The target was a transamidase GatB domain protein from the Terrabacteria group. Its site was a largely helical surface, rich in charged side chains.

Target sequence: MSLADQISDDLKTSMKARDTIRTATLRQVLAGIKNLRVQEGRGGTDVTDEEVTEILTREAKKRRESIETYTQHGRDELAAKEQAELAVIEDYLPEQMGADEIRAIVTEVVAATGASQPGDLGKVMGQLMPRVKGKADGKLVNRIVREQLGA

The starting binder was an 84-residue minibinder: SSLPDELLEAGYDPERTIRVAIRHARNAVERQAMLAEAMMLVDIGKVIARRFSDDPEQRDIVRELRREIRKASALLRRLRREAR

Folding the sequences together gives this model.
Amino acid sequence: MSLADQISDDLKTSMKARDTIRTATLRQVLAGIKNLRVQEGRGGTDVTDEEVTEILTREAKKRRESIETYTQHGRDELAAKEQAELAVIEDYLPEQMGADEIRAIVTEVVAATGASQPGDLGKVMGQLMPRVKGKADGKLVNRIVREQLGA
Amino acid sequence: SSLPDELLEAGYDPERTIRVAIRHARNAVERQAMLAEAMMLVDIGKVIARRFSDDPEQRDIVRELRREIRKASALLRRLRREAR
């Protein structure tokens, strides 16, 4: 059973259970899948699990941005709603890396690239992103890299 | 109704908030607080517009929200230039 089919089945279950947060979240994920299916340049095949994972990652990023903004402005009730939706999305994603795991990878990449200055950020990020994409908060990754490069 | 609809129905108008601050605040502290409220409305509106930007059913509402954001942002930029 594909990831798209699992999400569709889970939407039906959440509607029957009247789980409004899960229902709203999964509807938006499925809208993203629908948009992908109608894009020009696709073959005649259905969406892949990798493509659905990329959609989930993008939807998670939107919620993280919302949480940050609502928290910045003291809108904790709105931030809490976004956090609950983020948790739904993260159940379909690989377990997220913590700060210590990210630091270990960043240390390896910095050593491998010879990076030593803030100007080397792009070089580090270019080699780092394939290892952390979909598994780590991009803002946390960026902060850790900047910290190690003296920024 | 959706969150963008609810925001617009509640009178989302950060430009008006800025104009009220300029003309009706009794002192600089109150004016700064009202401008801070306008900035909060702009930031929240940007987040909502981004959140729903990929939903074709919300396209017209997102466009309207972005228009209100642009109007308020342009006014804020003018105010900063005039304060110089």

The binder's third helix lay along target residues Lys62 to His73, with the following loop near target Asn35 and Arg58. Each step edited the working design, the best found up to that point, and was judged against it. Binding was never measured, and all structures and outcomes here were computed predictions.

The first step, D54Y, sharply decreased predicted affinity. In the binder's loop, Asp54 had formed salt bridges with target Arg58 and Lys62 and a backbone hydrogen bond to Asn35. The variant could not be placed reliably, perhaps because neutral tyrosine could replace neither salt bridge.

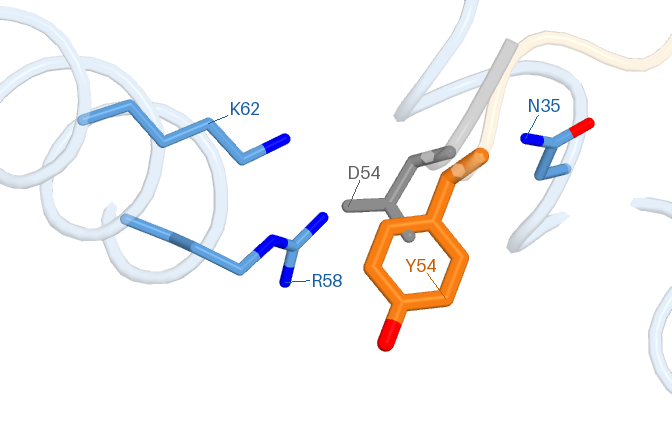
D54Y near target Asn35, Arg58 and Lys62, with the old side chain gray, the new one orange and target residues blue. These views use one predicted model apiece and draw its polar contacts as dashes; the description keeps to bonds found in a majority of the models.

With I44L, predicted affinity was much lower. Isoleucine and leucine both rested against target Tyr70 from the third helix, so the contacts did not explain the loss. These isomers branch at different carbons, and shape may have mattered.

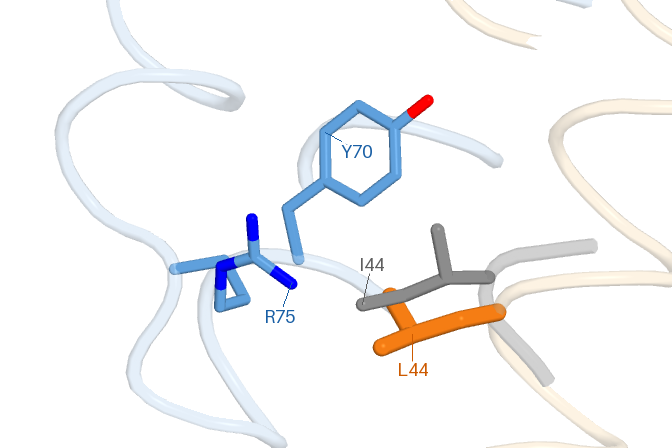
I44L beside target Tyr70 and Arg75.

I48V, one turn along, was predicted to be neutral. Isoleucine had only grazed target Tyr70, whereas the smaller valine packed against it. Binder Ile44 also reached target His73, but binder Asp54 lost its hydrogen bond to target Asn35. The edit was not kept.

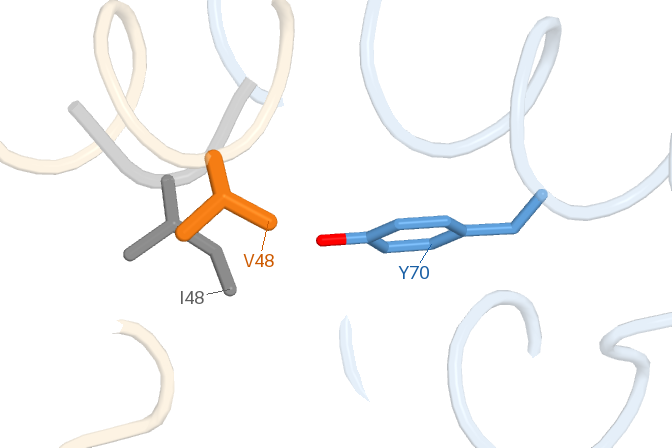
I48V beside target Tyr70.

V47T+I48T also left predicted affinity about the same and was set aside. Binder Val47 had packed against target Ser66, Thr69 and Tyr70. Threonine, similar in shape but bearing a hydroxyl, kept the first two contacts and hydrogen-bonded to Thr69, while binder Thr48 hydrogen-bonded to target Tyr70. These bonds may have only offset the cost of burying polar groups.

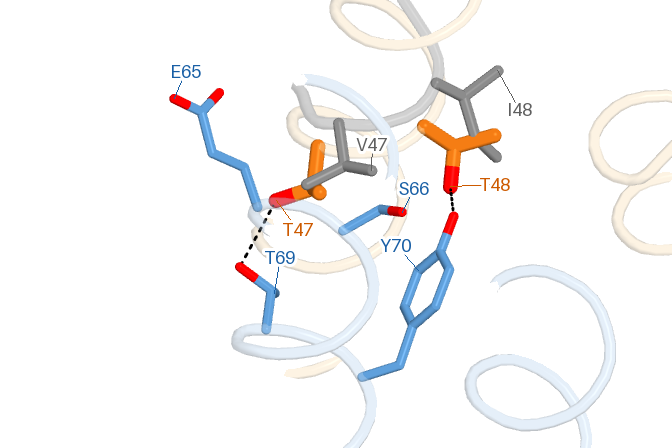
V47T+I48T with target Glu65, Ser66, Thr69 and Tyr70.

D43T was predicted to be strongly deleterious. Asp43, on the binder's third helix, had touched target His73 and hydrogen-bonded to it, and without it no dependable binding mode emerged. Threonine's hydroxyl was probably a poor substitute for the carboxylate in reach and charge.

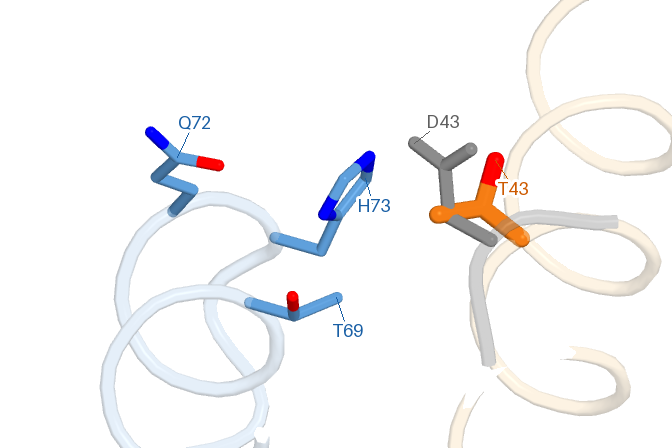
D43T near target Thr69, Gln72 and His73.

Predicted affinity decreased with F52S. The ring of binder Phe52 had lain against target Gln28, while serine made no lasting contact, and binder Arg51 stopped packing on target Arg63. The binder's first helix gained contacts with target Arg75, Leu78 and Lys81, but these apparently did not make up for the ring.

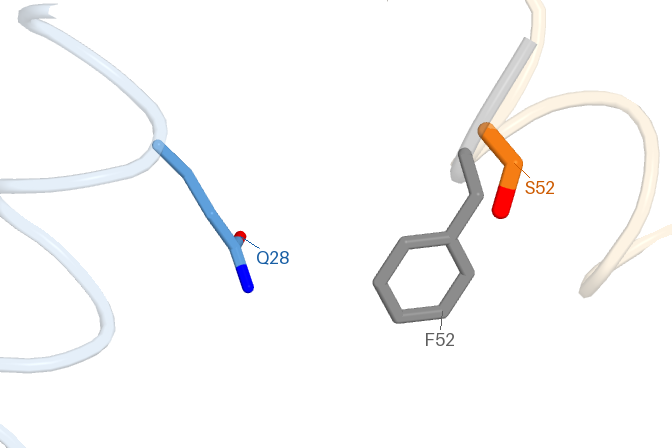
F52S beside target Gln28.

The pair I44L+R50K gave a far lower predicted affinity. Binder Ile44 had met target Tyr70, and binder Arg50 had met target Lys62, but the variant's position was uncertain. Because I44L alone had already been costly, this step said little about lysine at position 50.

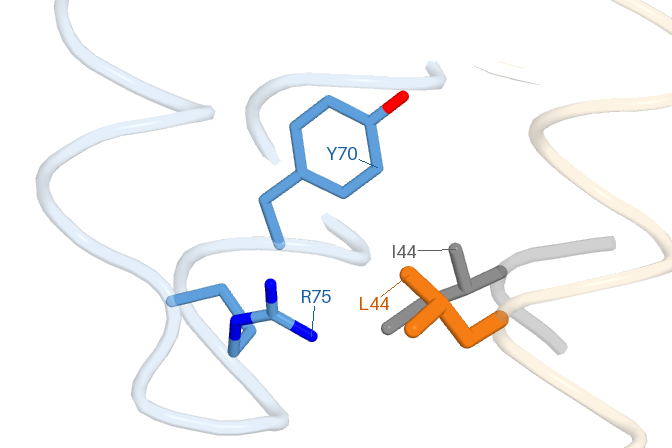
The I44L edit of this pair, beside target Tyr70 and Arg75.

For I44R+R51F, predicted affinity decreased steeply. Binder Arg51 had hydrogen-bonded to target Gln28, packed on Arg63 and formed salt bridges with Glu82 and Glu85. Phenylalanine could not supply those polar interactions, and the other edit put a charge where isoleucine had met target Tyr70. No convincing complex was modelled, and either edit could have been responsible.

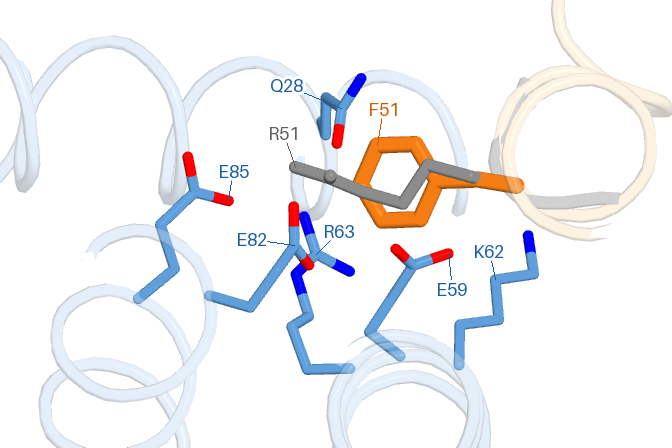
R51F, laid onto the earlier pose, among target Gln28, Arg63, Glu82 and Glu85.

R50Y was predicted to be beneficial. Arg50, on the binder's third helix, had packed against target Lys62, another positive residue. Tyrosine kept that contact and added target Glu65. Its uncharged ring plausibly suited the hydrocarbon stems of these long side chains. The edit entered the working design.

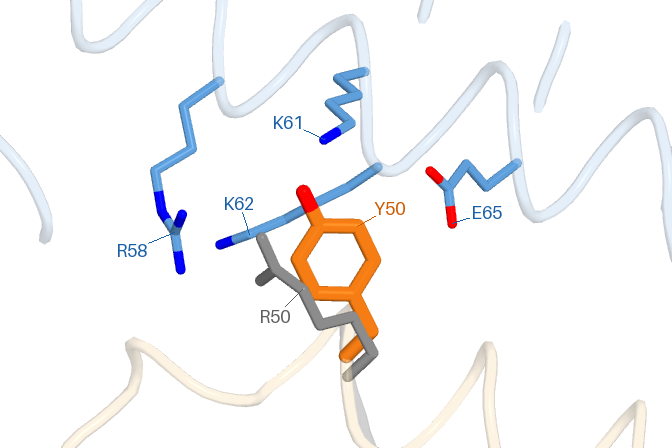
R50Y with target Arg58, Lys61, Lys62 and Glu65.

Predicted affinity was lower with D54L. Leucine packed against target Arg58 but gave up aspartate's salt bridges to Arg58 and Lys62 and the hydrogen bond to Asn35. Together with D54Y, this suggested that the binder's loop needed negative charge here, despite the nearby target Glu59.

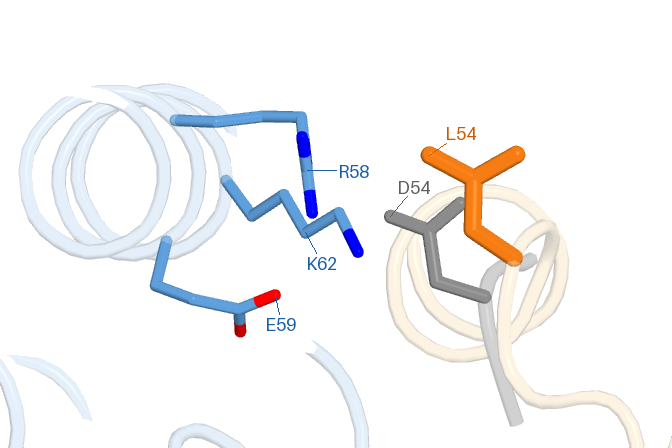
D54L near target Arg58, Glu59 and Lys62.

With I22A+M40E, predicted affinity increased. Position 22, in the binder's second helix, made no sustained target contact before or after. In the third helix, Glu40 preserved methionine's packing on target His73 and added a salt bridge to Arg75. Binder Glu6 and Glu9 also paired with target Lys81. The Arg75 bridge was an attractive explanation, but neither edit was tested alone. Both were carried forward.

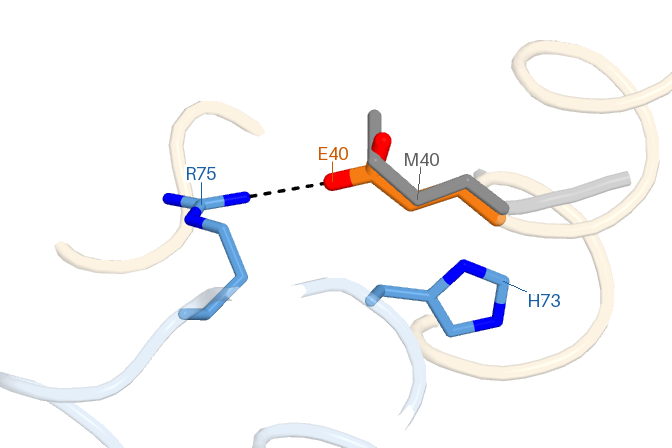
M40E beside target His73 and Arg75.

S1D was predicted to be deleterious. At the binder's amino terminus, serine had only brushed target Ala24, Gln28 and Lys81, whereas aspartate formed a salt bridge with Lys81. The contacts left the decline unexplained, a reminder that a new ion pair need not help.

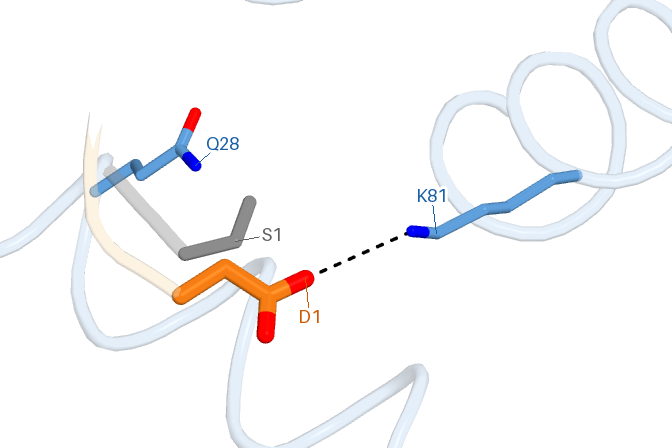
S1D near target Gln28 and Lys81.

Predicted affinity was higher after R51K, and the edit was kept. Lysine lost arginine's hydrogen bond to target Gln28 but retained the Glu82 and Glu85 salt bridges, stayed against Arg63 and added packing on Glu82. Binder Ser1, Phe52 and Pro56 gained contacts with target Lys81, Gln28 and Ala31, respectively, while binder Glu6 lost its bridge to Lys81. The slimmer cation may have let the surrounding residues settle more closely.

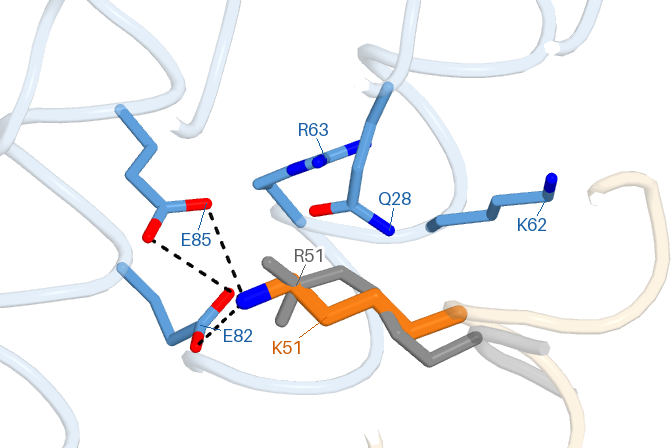
R51K among target Gln28, Lys62, Arg63, Glu82 and Glu85.

K51R+F52Y decreased predicted affinity. Binder Arg51 regained its hydrogen bond to target Gln28 and lost the packing on Glu82, while binder Tyr52 scarcely reached Gln28, where phenylalanine had packed. Undoing the previous step probably accounted for at least part of the loss, so tyrosine's own effect remained unclear.

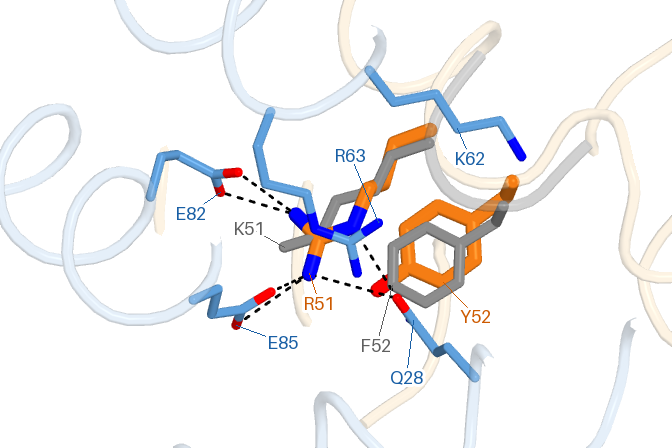
K51R+F52Y among target Gln28, Arg63, Glu82 and Glu85.

E6A made no clear difference to predicted affinity. Glu6, in the binder's first helix, had sat near the like charges of target Glu82 and Glu85. Alanine removed that apparent repulsion but made no contact of its own, and binder Ser1 lost its hydrogen bond to target Lys81. The working design kept Glu6.

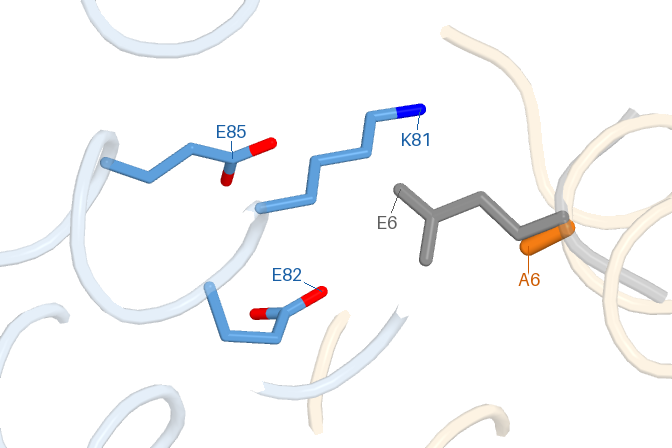
E6A near target Lys81, Glu82 and Glu85.

K51D was predicted to be severely deleterious. Binder Lys51 had bridged target Glu82 and Glu85, and the variant found no well-defined position on the target. A short, negative side chain would be expected to repel both glutamates, evidently outweighing any attraction to target Arg63.

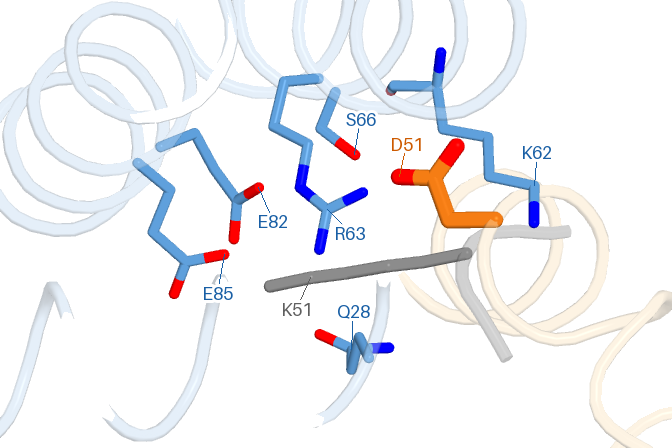
K51D, laid onto the earlier pose, among target Arg63, Glu82 and Glu85.

The best design overall carried I22A+M40E+R50Y+R51K. Its interface was modelled with confidence, and its predicted affinity was much higher than that of the starting binder.

Final sequence: SSLPDELLEAGYDPERTIRVAARHARNAVERQAMLAEAMELVDIGKVIAYKFSDDPEQRDIVRELRREIRKASALLRRLRREAR

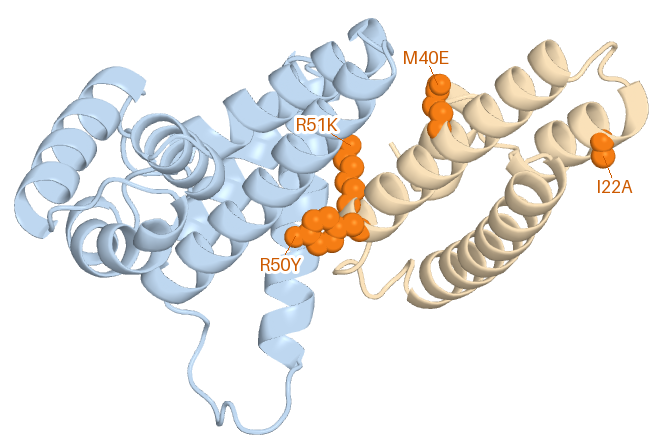
The final complex, with the target pale blue, the binder pale orange and side chains differing from the start as orange spheres.

The predictions favored a binder whose third helix and following loop matched the target's alternating charges. Position 51 needed a positive side chain for target Glu82 and Glu85, with lysine preferred to arginine, and position 54 did best with aspartate facing target Arg58 and Lys62. Binder Asp43 supplied a hydrogen bond to target His73. Binder Glu40 paired with target Arg75, although its benefit was seen only alongside I22A.

Among these charges, the predictions favored specific packing: binder Ile44 on target Tyr70, binder Tyr50 on target Lys62 and Glu65, and binder Phe52 on target Gln28. Binder positions 6, 47 and 48 tolerated the edits tried without gaining from them. The edits to avoid were reversing the charge at 51, replacing Asp54 with an uncharged bulky residue, shrinking Phe52 to serine, adding aspartate at position 1, and the seemingly mild exchanges of Asp43 for threonine and Ile44 for leucine.